Substitutions in an antibody Fv modelled against a WWE domain-containing protein

A helix-borne phenylalanine, with lysines and arginines nearby, marks the site examined here on the WWE domain-containing protein of Adineta ricciae. The target sequence may represent just one domain of the protein. All structures are models, and every gain, loss or preservation of binding is computed rather than measured.

Target sequence: MTSCFALYKNTHSLKRKKEERNFFFSKTQWQTKTNAVPDWKPYDSSDNNKIEQAFKAGKNKADLANHAIHLKERMQVHKADFNKQRPVKREVKT

Starting Fv: VH: EVQLQESGTELVKPGASVKISCKASGYTFTNHDMHWVKQRPEQGLEWIGYIYPGNGDTKYNEKFKVKATLTADQSSSTAYMQLNSLTSEDSAVYFCKRQGELKTGIEYWGQGTTLTVSS VL: DIELTQSPSSLSASLGGKVTITCKASQDVENYLGWYQHKPGKGPRLLIHYANTLVPGIPSRFRGSGSGRDYSFSISNLEGGDIATYYCLQSNSPDTFGGGTKLEIK

Structure prediction before any mutation:
């Protein structure tokens, strides 16, 4: 009884630490400027991961499905229309 | 008018450290990457890295990752580059440069800081 | 790292003439390539960005072209003020400069 219960808690503790470690890698949130409230819209987790991976790899551009993120200019650009640009920012969540 | 004013010429001994400053005015300091570039007559131009003063993000050329440390002080609108363990290979002119605009390419350069490492 | 092979390393040309400098990248830089002019005692000046776009205030006798890995830069109607060293820079990956081209005008 106690041994099984301790193993169960230890297994759940390790899973929580792994999940917290994975969440820690995603604690950085990229956002793009909008014309609405709120002023800034977070990228979804898939796009956020792509942007952060490119940023950490030292690349100057991240490619999304319909947009390129220019990391040095801090700008999202629509792939079909260069005039469609929106500022982006990188924030570390507390 | 955007201006980048670098610190003056430095004469230093091998093994020392130096901290070069770049004071920015005429724009929102926290909104633009600040780059550093090394210039030597026979080796040309080398990109060192940048800092984004808004959140302290840095990126370095791997060649300079141990040599250089980039920092920024938002309250004084000043970017800094510290160079460590100086050798004669570090004798150069060092420029700060504000990241250019995506549409126009307009960018701004400091006047350059001449560093001489001499025994 | 992306390497840029800039050619030639030096040039000599006549006033009113035309010169062409090439820059070949070790990988596709997707037009994230600029051309700089550097004169002694001055900071570098960006002339062309995004392969072929003139920076405002730069005369149209400066031109950039190319795509992928292969880029060219030309100066027409050469003036004495064009004596300088010219560099390409790629900015698709961590920035790297070409080796430079020293231009002299005889």

Antibody residues carry the prefix H: or L: for the heavy or light chain and are numbered sequentially along each chain. Unprefixed residues belong to the target. Each mutant is built on and compared with the template, the best design so far, which is initially the starting Fv.

H:p.Asp57Gln is computed to be strongly unfavorable. In the template, this CDR-H2 aspartate lies against Phe55 and forms a salt bridge with Arg90. Glutamine is longer and uncharged, so weaker attraction to the arginine is a plausible cause, although the mutant cannot be placed on the target reliably enough to check.

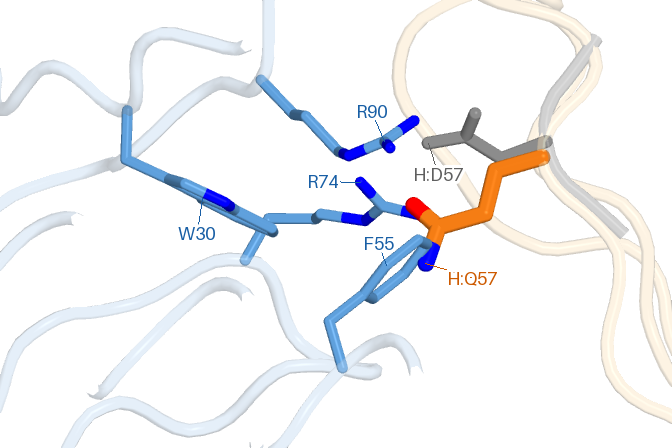
H:p.Asp57Gln is overlaid on the template pose near Phe55, Arg74 and Arg90, with the old side chain gray, the new one orange and target residues blue. Only one of the repeated predictions is pictured each time, with dashes for its possible hydrogen bonds; the text follows the consensus of the predictions, so the two can differ.

With H:p.His35Asp/p.Tyr52Gln, predicted binding is much weaker. H:His35 in CDR-H1 has no persistent target contact, whereas H:Tyr52 in CDR-H2 rests against Arg74. Losing an aromatic partner for that arginine could be costly, but the mutant's binding geometry is uncertain and the effects of the two substitutions cannot be separated.

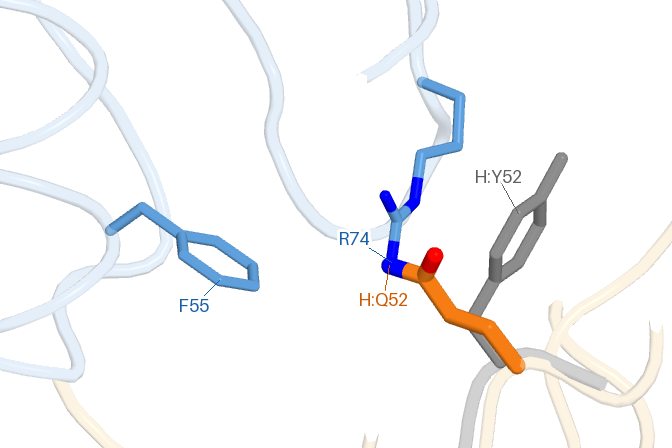
H:p.Tyr52Gln is superimposed on the template pose beside Phe55 and Arg74.

H:p.Asp33Lys is expected to reduce affinity sharply. The CDR-H1 aspartate forms a salt bridge with Arg74, and lysine reverses its charge. No dependable model of the complex emerges, but repulsion from the arginine and nearby Lys72 is a reasonable inference.

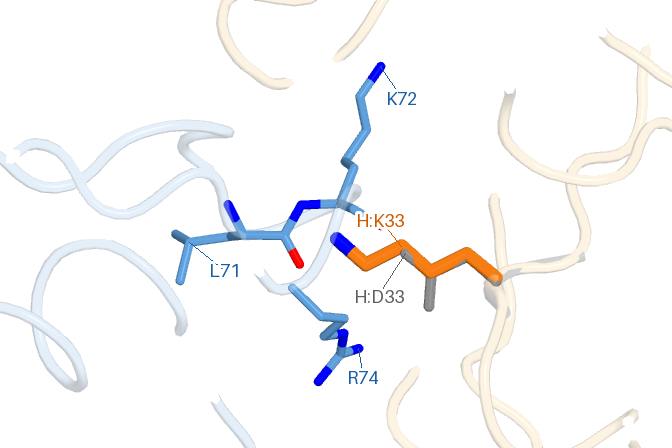
H:p.Asp33Lys is overlaid on the template pose with Leu71, Lys72 and Arg74.

The modelled interface deteriorates with H:p.Leu102Ile/L:p.Ser91Asp. In CDR-H3, isoleucine touches the same residues as leucine: His70, Glu73, Met75 and Phe82. In CDR-L3, the backbone of L:Asp91 retains the hydrogen bond to Asn60 and adds one to Lys72, though the carboxylate forms no salt bridge. These contacts do not explain the decline, and either substitution could be responsible.

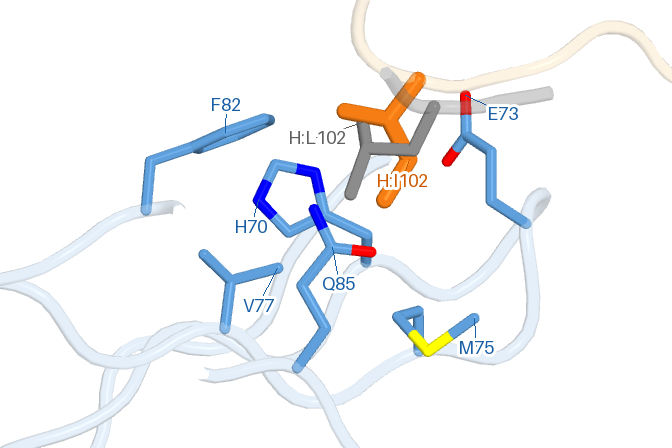
H:p.Leu102Ile is shown among His70, Glu73, Met75 and Phe82.

For H:p.Asp33Glu/L:p.Ser91Tyr, predicted binding is stronger. H:Glu33 preserves the salt bridge with Arg74, and its longer side chain also lies along Lys72 and Arg74. L:Tyr91 gives up the backbone hydrogen bond to Asn60 and rests against Lys72. Added contact with these long basic side chains may account for the gain, which belongs to the pair. This mutant becomes the template.

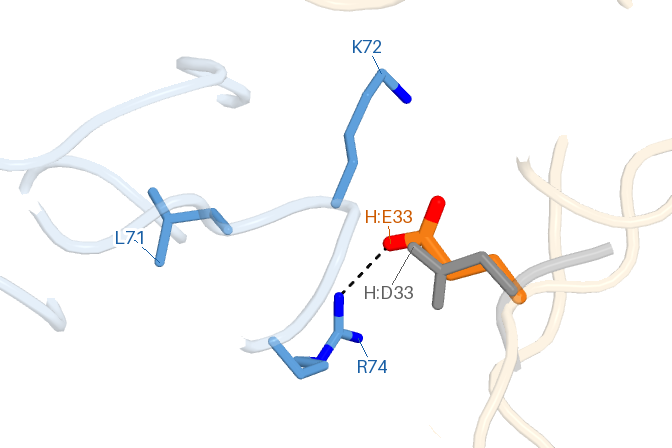
H:p.Asp33Glu is shown with Leu71, Lys72 and Arg74.

L:p.Tyr32Glu is expected to enhance affinity. This CDR-L1 tyrosine, which met Lys61 and His70 in the starting design, contacts only Asn60 in the current template. Glutamate keeps that contact, adds a hydrogen bond to Asn60 and forms a salt bridge with Lys61, while L:Asn92 gains a hydrogen bond to Lys59. An acid appears to suit this polar, lysine-rich stretch better than a ring does, and the substitution is carried forward.

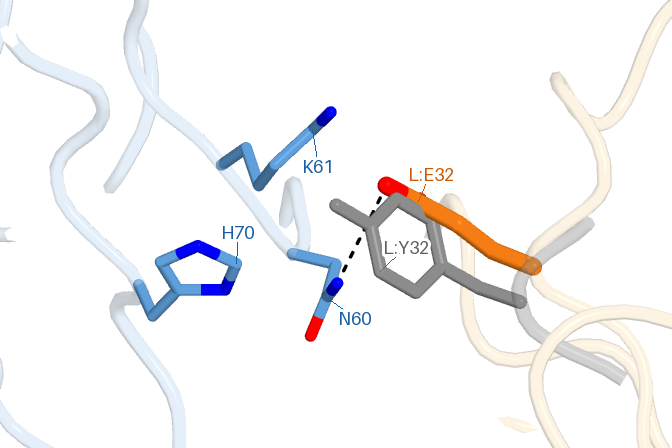
L:p.Tyr32Glu is shown beside Asn60, Lys61 and His70.

Predicted binding is greatly reduced by L:p.Tyr91Gln. The tyrosine now lies against both Asn60 and Lys72, whereas glutamine makes no lasting contact. L:Asn92 also loses its hydrogen bonds to Lys59 and Asn60, and H:Asp57 leaves Phe55. Losses in both chains suggest that the ring helps seat the whole Fv in this template.

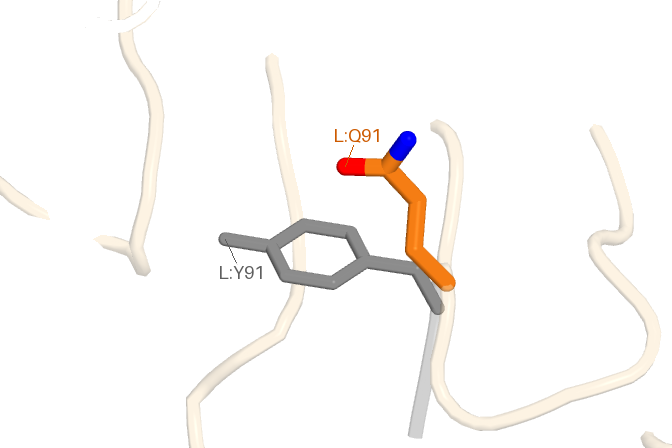
L:p.Tyr91Gln is shown with the template laid onto the mutant pose, where no target residue is close enough to be drawn.

The modelled interface deteriorates severely with H:p.Gln99Asp. The CDR-H3 glutamine lies along Lys72 and hydrogen bonds to Glu73, but aspartate only grazes them, and the salt bridge from L:Glu32 to Lys61 disappears. Aspartate probably lacks the reach, and it replaces a hydrogen bond donor with a negative charge near Glu73. A neighboring lysine thus does not guarantee that an acid will fit.

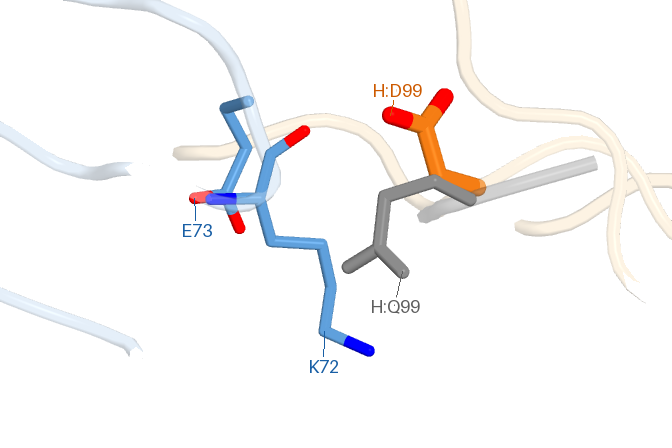
H:p.Gln99Asp is shown next to Lys72 and Glu73.

H:p.Tyr52Leu is computed to be highly unfavorable. The tyrosine lies against Arg74, and without it the position of the Fv on the target is uncertain. Both leucine here and glutamine in the earlier double mutant remove the ring, which suggests that the arginine favors a flat aromatic partner over a merely hydrophobic or polar one.

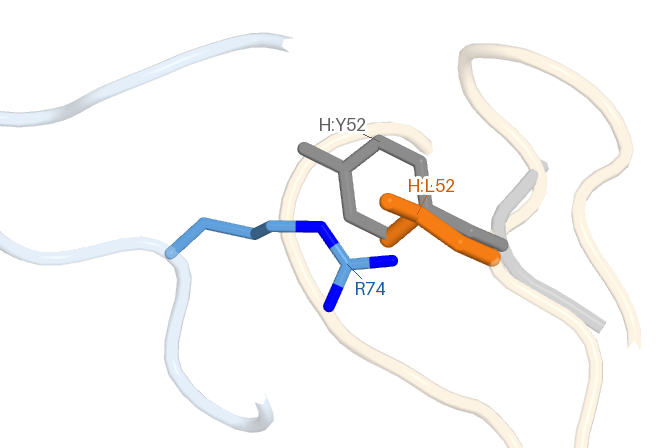
H:p.Tyr52Leu is superimposed on the template pose beside Arg74.

With L:p.Pro94Leu, predicted binding is improved. Proline touches Gly58 from CDR-L3, and leucine retains that contact while adding a hydrogen bond between the two backbones. Proline has no amide hydrogen to donate and restricts loop shape, so the benefit may arise largely from the main chain. L:Ser93 also gains a hydrogen bond to the Ala57 backbone, and L:Tyr50 gains one to Asn60. The mutant becomes the template.

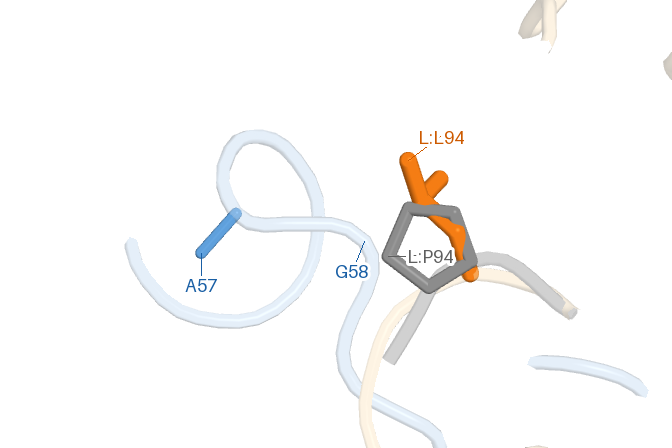
L:p.Pro94Leu is shown with Ala57 and Gly58.

H:p.Tyr50Trp leaves predicted binding essentially unchanged. The CDR-H2 tyrosine only brushes Phe55 and Arg74, while the larger indole settles against Phe55. However, H:Lys59 and L:Leu94 both lose contact with Gly58, which may offset the gain. The template is retained.

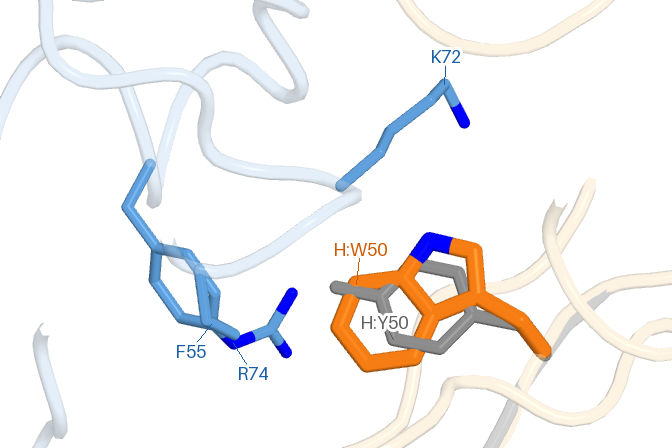
H:p.Tyr50Trp is shown near Phe55, Lys72 and Arg74.

For H:p.Asp57Gln/L:p.Tyr50Leu, predicted binding is far weaker. H:Gln57 still touches Phe55 but offers Arg90 a hydrogen bond in place of a salt bridge. In CDR-L2, leucine loses the tyrosine's hydrogen bond to Asn60 and finds no stable partner. Contacts from H:Asn55 to Arg90, H:Lys59 to Lys56 and H:Gln99 to Glu73 also lapse. The earlier result for H:p.Asp57Gln alone points toward the lost charge, though the light chain substitution may contribute.

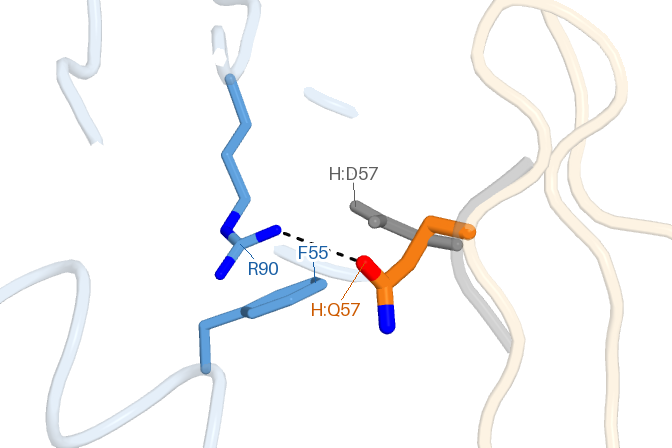
H:p.Asp57Gln is shown with Phe55 and Arg90.

L:p.Asn92Leu is expected to reduce affinity. The backbone hydrogen bond between this CDR-L3 residue and Asn60 survives, but leucine cannot reproduce the side-chain hydrogen bond to Lys59. L:Glu30 also loses its salt bridge with Lys59, and H:Lys59 withdraws from Lys56 and Gly58. A new bond from the L:Tyr91 backbone to Asn60 apparently fails to compensate, suggesting that the target lysine prefers a polar neighbor.

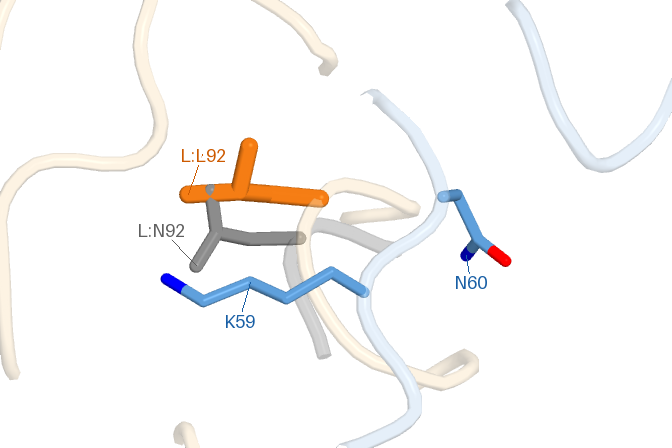
L:p.Asn92Leu is shown beside Lys59 and Asn60.

Predicted binding is about the same with H:p.Lys59Leu. This CDR-H2 lysine hydrogen bonds to the Phe55 backbone and contacts Lys56 and Gly58, whereas leucine merely skims the latter two. L:Glu30 loses its salt bridge with target Lys59, and L:Leu94 its packing against Gly58. Removing a positive charge near a basic surface might balance these losses, but the template stays as it is.

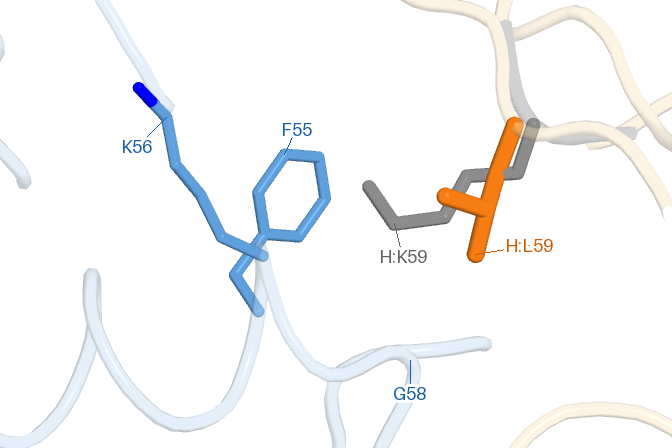
H:p.Lys59Leu is shown with Phe55, Lys56 and Gly58.

L:p.Asp95Asn is computed to be roughly neutral and is not adopted. The CDR-L3 aspartate forms a salt bridge with Lys72, which asparagine scarcely reaches, and the hydrogen bond from H:Gln99 to Glu73 is also lost. The contacts do not account for this tolerance, but it indicates that salt bridges differ in importance.

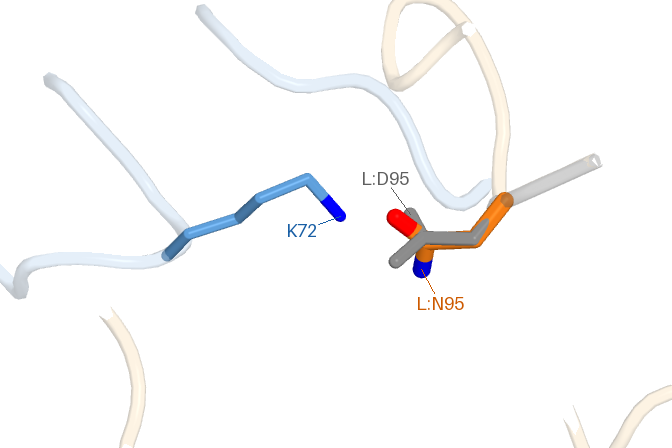
L:p.Asp95Asn is shown next to Lys72.

With L:p.Tyr50Trp, the modelled interface neither improves nor deteriorates appreciably. Tryptophan exchanges the tyrosine's hydrogen bond to Asn60 for packing against Lys61 and His70. The two rings appear to offer comparable value by different means, and tyrosine is kept.

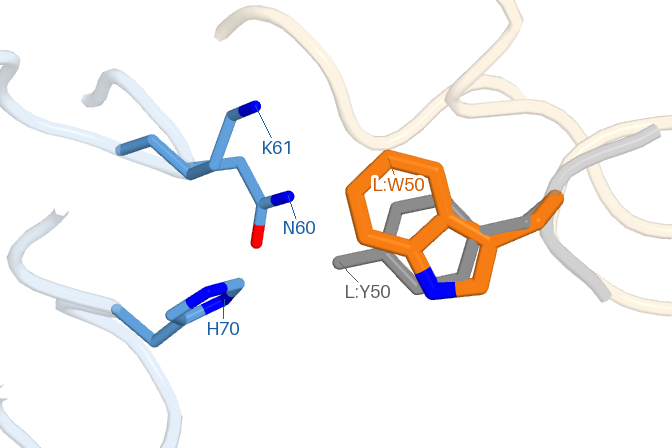
L:p.Tyr50Trp is shown among Asn60, Lys61 and His70.

L:p.Ser93Ala is expected to have little effect on affinity. Removing the hydroxyl eliminates this CDR-L3 residue's hydrogen bond to the Ala57 backbone and leaves only faint contact with Gly58 and Lys59. The L:Glu30 salt bridge with Lys59 and the L:Tyr50 hydrogen bond to Asn60 also disappear. These interactions seem to contribute little overall, and the template is unchanged.

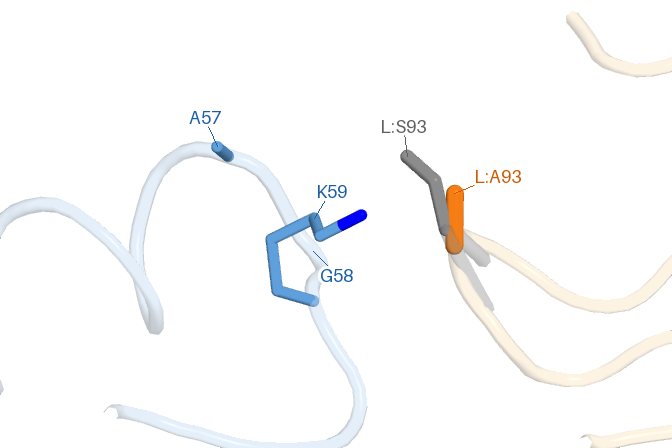
L:p.Ser93Ala is shown with Ala57, Gly58 and Lys59.

The best design overall carries H:p.Asp33Glu/L:p.Tyr32Glu/p.Ser91Tyr/p.Pro94Leu. Its predicted binding is much stronger than that of the starting Fv, and its interface is modelled with confidence. In this model, L:Glu32 and L:Tyr91 both engage Asn60, without their earlier contacts to Lys61 and Lys72, respectively.

Final Fv: VH: EVQLQESGTELVKPGASVKISCKASGYTFTNHEMHWVKQRPEQGLEWIGYIYPGNGDTKYNEKFKVKATLTADQSSSTAYMQLNSLTSEDSAVYFCKRQGELKTGIEYWGQGTTLTVSS VL: DIELTQSPSSLSASLGGKVTITCKASQDVENELGWYQHKPGKGPRLLIHYANTLVPGIPSRFRGSGSGRDYSFSISNLEGGDIATYYCLQYNSLDTFGGGTKLEIK

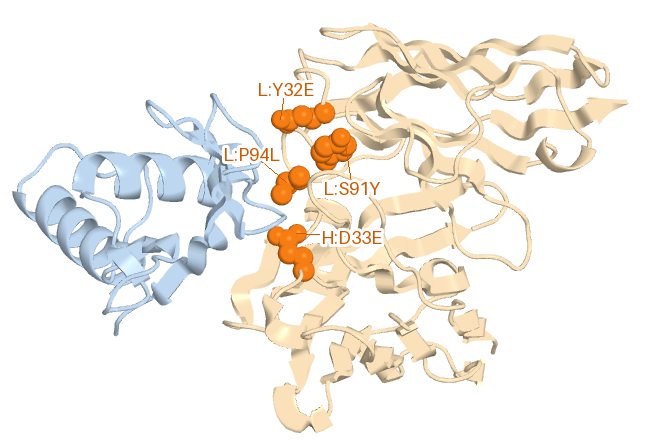
The whole final complex is shown with the target pale blue, the Fv pale orange and side chains that differ from the start as orange spheres.

The predictions favor a binder that meets the target's arginines with acidic and aromatic side chains. Arg74 is best served by an acid at H:33 and the ring of H:Tyr52, and Arg90 by H:Asp57, which also lies against Phe55. Glu73 suits the long, neutral amide of H:Gln99. H:Leu102 covers the patch around Met75 and Phe82, although it is never varied alone.

Along the loop from Gly58 to Asn60, the models favor an acid at L:32, an aromatic ring at L:91, a polar amide at L:92 and leucine at L:94, where the backbone is free to hydrogen bond. They tolerate tryptophan at H:50 or L:50, leucine at H:59, alanine at L:93 and asparagine at L:95, each tested singly. They argue against a positive charge at H:33, a neutral amide at H:57, a short acid at H:99, a hydrophobic side chain at L:92, and removal of the ring at H:52 or L:91.